The target was tail protein X from Alphaproteobacteria. Its binding site comprised a surface of helices and loops, together with an extended segment at its C-terminus.

Target sequence: MLRYLTRDGDMIDAIAWAHYGRTAGATEAILAANPDLEARGPKLPAGIEILLPELAPAGVAVRQVRLWD

The starting design was an 88-residue minibinder: SLAWLSRRLRRFLRRLRRNVARKMRREGLRIESMRVFRGAGPEPEGDPEHREGGVRLQRATFDSRTRILTAEVYDENGNPFLVIFRLR

Predicted complex (target, then binder):
Amino acid sequence: MLRYLTRDGDMIDAIAWAHYGRTAGATEAILAANPDLEARGPKLPAGIEILLPELAPAGVAVRQVRLWD
Amino acid sequence: SLAWLSRRLRRFLRRLRRNVARKMRREGLRIESMRVFRGAGPEPEGDPEHREGGVRLQRATFDSRTRILTAEVYDENGNPFLVIFRLR
Repeated sequence: MLRYLTRDGDMIDAIAWAHYGRTAGATEAILAANPDLEARGPKLPAGIEILLPELAPAGVAVRQVRLWD
Repeated sequence: SLAWLSRRLRRFLRRLRRNVARKMRREGLRIESMRVFRGAGPEPEGDPEHREGGVRLQRATFDSRTRILTAEVYDENGNPFLVIFRLR
């Protein structure tokens, strides 16, 4: 499990994209591993240490869902 | 609290949550929580799944491993949001 030190203005979905190559499933995993992040809002200050959990490949567990059909 | 969101977005989110609850109940799951984050992803391509009152749902994905459903929503002014549902 990697640790990432934030830079000023980092956003969780951008971190997910940069590290995992996707946001779906990855953003949620980061939030689950770092329960205090949601209280800091969408933009993060520098100096926060974020745990980056291991994820399974997206194509195995992640699917689109139609909510209005 | 969702008081910082516009009235139109709050109404849309109530409909969204209801539809998520209905869809996920078919899989034996119930909503544990709903959280709203300001998104920052690239401008979406393609038609949104649903549009109502100027608000749109671009797409929703479900991760069966983590039991998290993520909805990409844009408010009436085009501001991006991630709406994250934890299921149990």

None of these binders was made or assayed; structures and outcomes alike were computed.

In the starting model, the binder's third strand paired with the target's C-terminal segment, and its helix helped enclose target Leu67 and Trp68. Each step applied one or more swaps to the best binder so far, called the parent sequence.

## Step 1: p.Arg35Ser + p.Gly41Arg + p.Leu82Arg

In the binder's first strand, Arg35 formed a salt bridge with target Glu38. Loop residue Gly41 made a backbone hydrogen bond to target Asp13, which Leu82, in the fifth strand, only grazed. Together the swaps brought a large predicted gain and became the parent sequence.

Ser35 hydrogen-bonded to target Glu38, and Arg82 formed a salt bridge with target Asp13, which Arg41 hardly reached. Binder Phe37 gained target Leu37 and Leu44, while binder Arg38 made a backbone hydrogen bond with target Pro42. Both charge pairing and closer packing may have helped, but no swap was isolated.

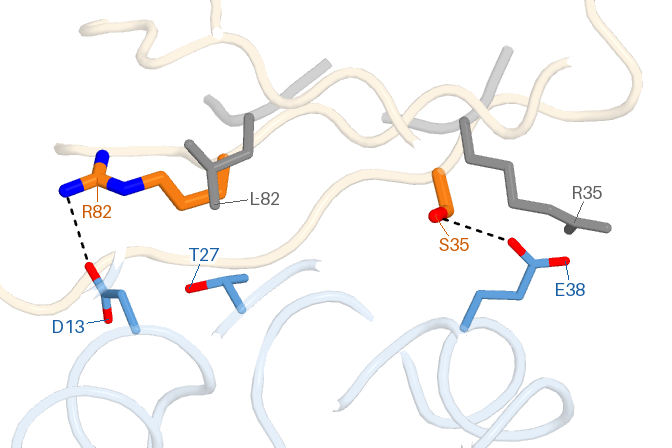
Binder swaps p.Arg35Ser + p.Leu82Arg, with old side chains gray, new ones orange, and target Asp13, Thr27 and Glu38 blue. In every panel, a dashed line is a polar contact in that particular model; a bond that most other predictions lack is treated as absent in the text.

## Step 2: p.Ser35Val

Valine replaced the serine that hydrogen-bonded to target Glu38. The variant ranked lower and was dropped. Val35 still touched the glutamate but had no hydroxyl to offer, probably making it a poorer neighbor for a carboxylate.

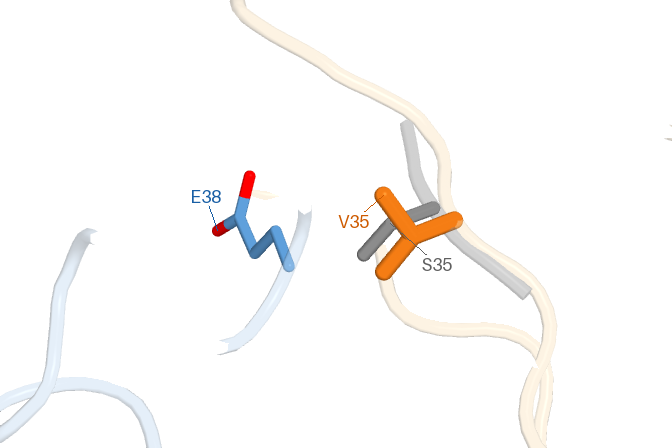
The swap p.Ser35Val beside target Glu38.

## Step 3: p.Ser35Arg + p.Glu43Pro + p.Gly53Ala

Binder Ser35 contacted target Glu38, whereas loop residues Glu43 and Gly53 had no lasting target partner. This combination was predicted to impair binding greatly and was discarded.

Arg35 lay against target Glu38, but the contacts that binder Phe37 and Arg38 had gained in step 1 disappeared. Arginine may have crowded the strand, although the loop swaps could also have altered the backbone.

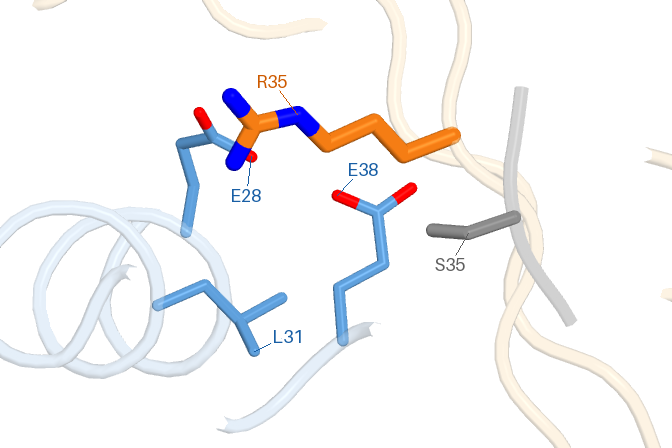
The swap p.Ser35Arg with target Glu28, Leu31 and Glu38.

## Step 4: p.Arg15Val

Arg15, in the binder's helix, merely brushed target Trp68. With valine the ranking was essentially unchanged, and the parent sequence stayed. Val15 packed against the indole, perhaps adding little because binder Phe12, Leu16 and Leu57 already covered it.

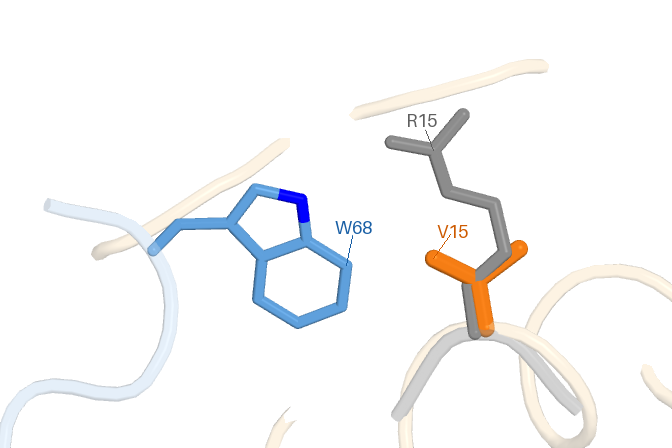
The swap p.Arg15Val beside target Trp68.

## Step 5: p.Arg38Ser + p.Arg41Trp + p.Ile84Leu

Binder Arg38 rested on target Met11, Pro42 and Lys43, Arg41 skimmed target Asp13, and Ile84, in the fifth strand, met target Leu31. The result was a predicted loss, and none of the swaps was kept.

Trp41 reached target Asp13 and Thr23, and Leu84 retained its partner. Ser38 made only glancing contacts, and binder Ala40 lost its hydrogen bond to target Asp13. Removing the long Arg38 side chain plausibly loosened this region, though its share of the loss was unresolved.

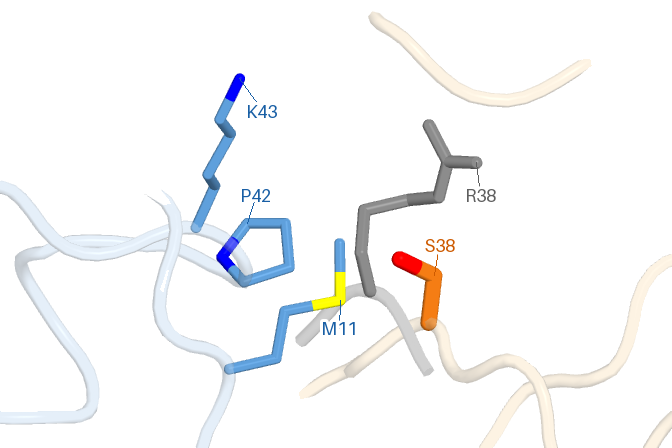
The swap p.Arg38Ser with target Met11, Pro42 and Lys43.

## Step 6: p.Asp63Gln

Asp63, in the binder's third strand, touched target Val62 and the similarly charged Glu28. Neutral glutamine was predicted to weaken binding, so aspartate remained.

Gln63 kept both neighbors, but binder Ser64 lost its hydrogen bonds to target Ala61. Fraying the end of the strand pairing may have outweighed any relief from repulsion.

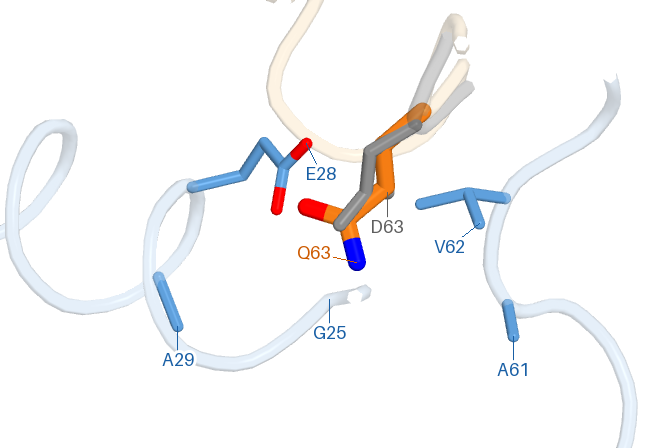
The swap p.Asp63Gln near target Glu28, Ala61 and Val62.

## Step 7: p.Phe37Trp

Phe37, in the binder's first strand, sat among target Leu31, Leu37, Glu38 and Leu44. Tryptophan ranked lower and was not retained.

The larger ring added target Ile12, Gly41 and Pro42, but left target Glu38, which also lost its hydrogen bond with binder Ser35. The extra bulk possibly disturbed the local fit.

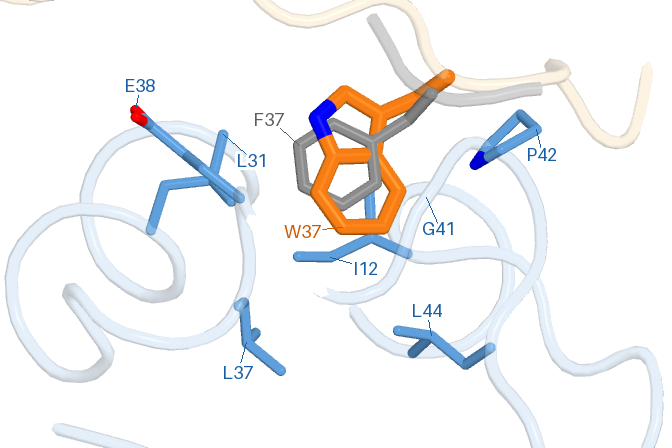
The swap p.Phe37Trp among target Ile12, Leu31, Leu37, Glu38, Pro42 and Leu44.

## Step 8: p.Ile84Leu

Binder Ile84, resting on target Leu31, was now changed alone. A predicted loss followed, leaving the parent sequence in place.

Leu84 kept that contact, while binder Phe37 lost target Glu38 and binder Arg38 lost target Lys43. Isoleucine branches at its beta carbon, a shape that favors strands, so leucine may have supported the sheet less well.

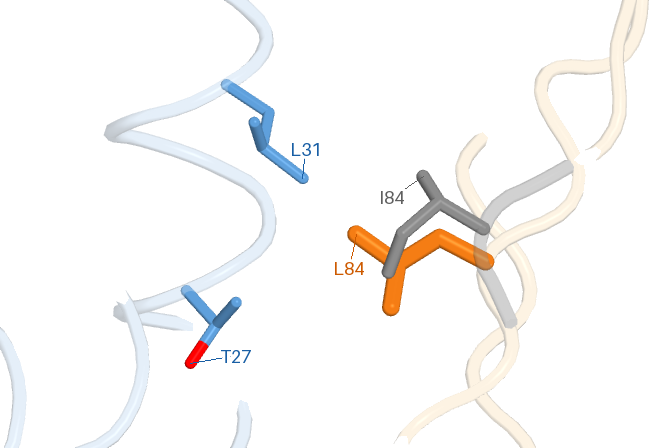
The swap p.Ile84Leu with target Thr27 and Leu31.

## Step 9: p.Gly39Val

Gly39, in the loop after the binder's first strand, lightly touched target Met11 and Asp13. Valine was predicted to impair binding and was set aside.

Val39 grazed target Leu31 and Pro42 instead, and binder Ser35 parted from target Glu38. The loop may have needed glycine's small size or backbone freedom.

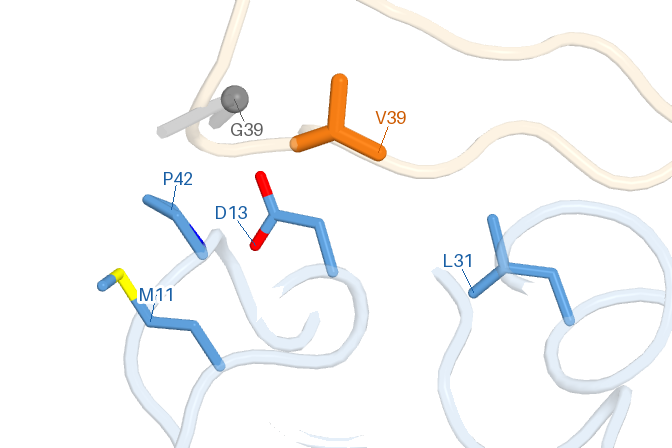
The swap p.Gly39Val with target Met11, Asp13, Leu31 and Pro42.

## Step 10: p.Trp4Arg + p.Ser35Arg + p.Leu87Phe

Trp4, near the binder's N-terminus, leaned on target Pro42, and Ser35 hydrogen-bonded to target Glu38. Leu87, in the fifth strand, had no persistent target contact. The variant ranked lower and was abandoned.

The binder shifted, and none of the new side chains steadily engaged the target. Binder Phe37 and Arg38 lost the same contacts as in step 3, implicating Arg35 without isolating it.

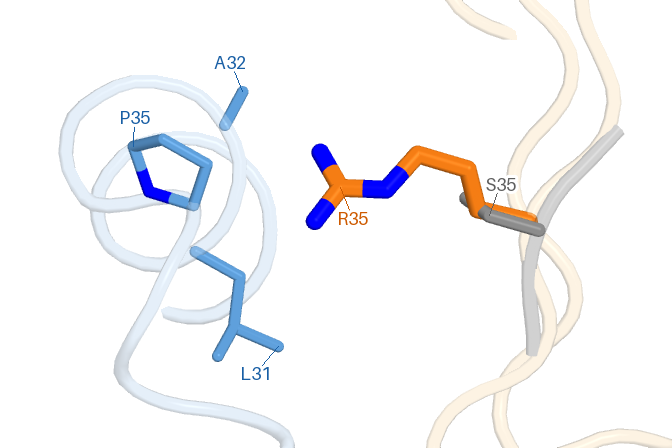
The swap p.Ser35Arg near target Leu31, Ala32 and Pro35, with the old binder overlaid on the new pose.

## Step 11: p.Ser35Thr + p.Asp63Val + p.Thr70Trp

Binder Ser35 hydrogen-bonded to target Glu38 and fourth-strand Thr70 to target Glu28, while Asp63 touched target Glu28 and Val62. The predicted loss was large, and the swaps were rejected.

The binder could not be placed reliably, so its new contacts were unknown. Crowding target Glu28 with hydrophobic groups was one possible cause.

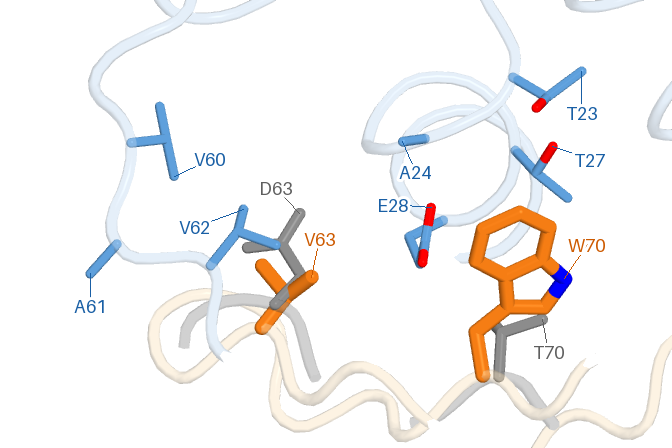
The swaps p.Asp63Val + p.Thr70Trp near target Ala24, Thr27, Glu28 and Val62.

## Step 12: p.Ile84Thr

Threonine replaced the isoleucine lying against target Leu31. This design ranked higher and became the parent sequence.

Thr84 preserved the contact, and binder Ser33 gained a hydrogen bond to target Glu38. That bond had also appeared in lower-ranked variants, so it explained little. Unlike leucine, threonine kept the beta branch, and its smaller, more polar side chain may have fitted better.

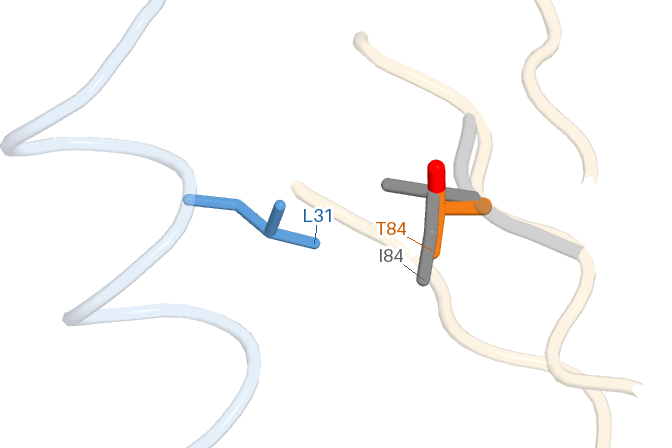
The swap p.Ile84Thr beside target Leu31.

## Step 13: p.Thr66Arg

Thr66, in the loop between the binder's third and fourth strands, touched target Ala32. Arginine was predicted to strengthen binding and joined the parent sequence.

Arg66 spanned target Ala29 and Ala32, while binder Phe62 and Leu69 picked up target Val65 and Leu67, respectively. No new salt bridge appeared, suggesting that arginine helped through its reach along the target helix.

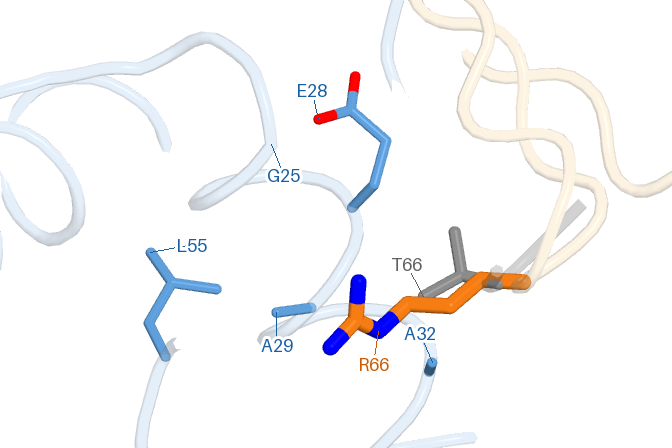
The swap p.Thr66Arg near target Glu28, Ala29 and Ala32.

## Step 14: p.Gly39Leu

Leucine replaced the loop glycine that skimmed target Met11 and Asp13. The variant ranked far lower, so glycine stayed.

Leu39 pressed against target Asp13, and binder Arg38 lost both its backbone bond with target Pro42 and its packing against target Lys43. As with valine, added bulk apparently unsettled the adjoining strand.

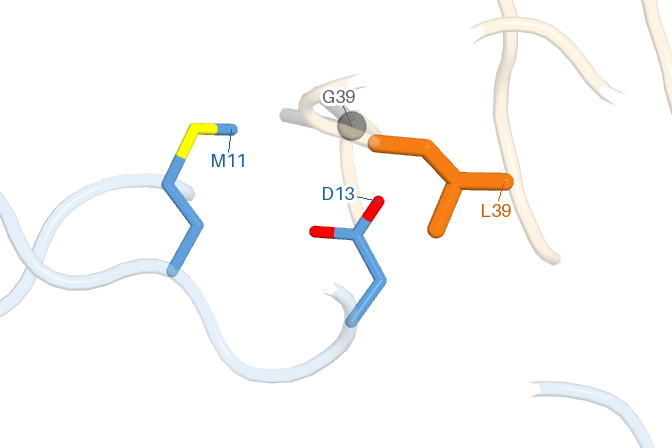
The swap p.Gly39Leu with target Met11 and Asp13.

## Step 15: p.Gly39Lys

The same glycine, near target Met11 and acidic Asp13, became a positively charged lysine. This was predicted to weaken binding sharply and was not carried forward.

Lys39 formed no salt bridge, the binder moved, and its Arg38 again lost the bond with target Pro42. Losses with both charged and hydrophobic replacements pointed to a constraint of space or backbone shape.

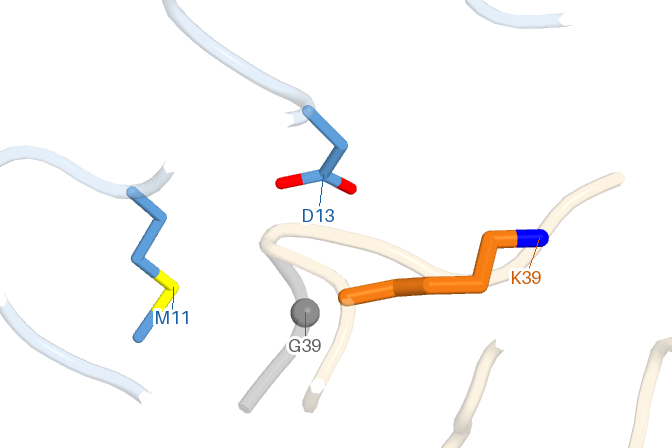
The swap p.Gly39Lys with target Met11 and Asp13.

## Step 16: p.Ile68Leu

Ile68, in the binder's fourth strand, lay across target Glu28, Leu31 and Ala32. Its isomer leucine produced a large predicted loss and was discarded.

Leu68 touched the same residues, but binder Arg86 lost its hydrogen bond to the backbone of target Leu31, and binder Asp63 approached the like-charged target Glu28. These changes hardly explained so large an effect; beta branching may again have mattered.

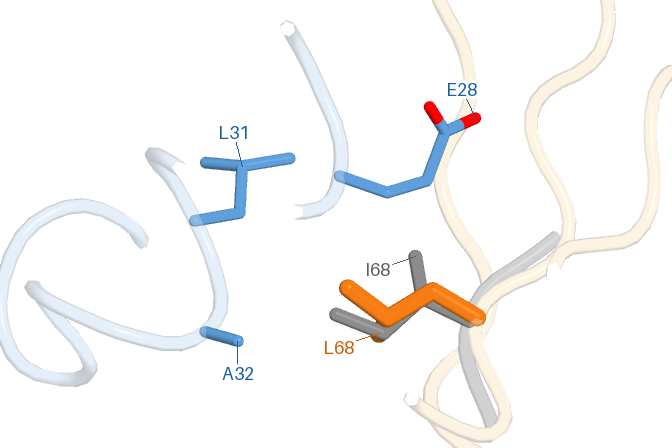
The swap p.Ile68Leu with target Glu28, Leu31 and Ala32.

## What the predictions favored

The best design carried p.Arg35Ser + p.Gly41Arg + p.Thr66Arg + p.Leu82Arg + p.Ile84Thr and ranked far higher than the start.

Final sequence: SLAWLSRRLRRFLRRLRRNVARKMRREGLRIESMSVFRGARPEPEGDPEHREGGVRLQRATFDSRRRILTAEVYDENGNPFRVTFRLR

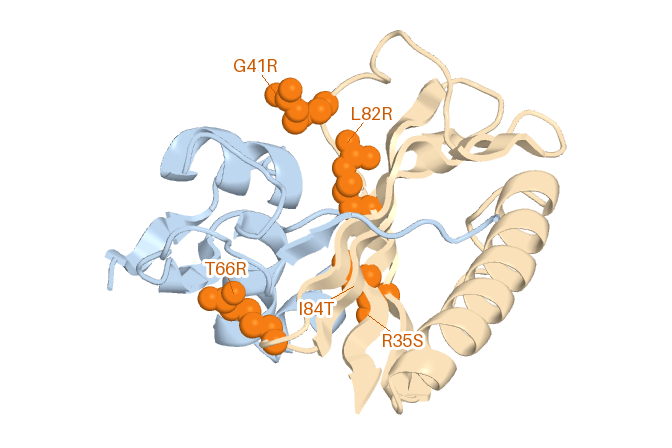
The whole final complex, with the target pale blue, the binder pale orange and side chains differing from the start as orange spheres.

In the models, target Leu67 and Trp68 were held by hydrophobic binder residues Phe12, Leu16, Val20 and Leu57, with hydrogen bonds from Asn19, Glu49 and His50. Binder Ala60, Phe62 and Ser64 paired with the target backbone. None of these positions was varied.

Elsewhere on the binder, the predictions favored a small polar residue at 35, phenylalanine over tryptophan at 37, glycine at 39, aspartate over glutamine at 63 and a long arginine at 66. Against target Leu31, they preferred beta-branched Ile68 and Thr84. Binder Arg38 beside target Pro42, Thr70 beside target Glu28, and Arg41 and Arg82 beside target Asp13 were supported only by combined swaps.

The predictions argued against adding a side chain at binder position 39, placing leucine at 68 or 84 and, less certainly, restoring arginine at 35. Extra contacts tended not to pay when existing backbone hydrogen bonds were lost.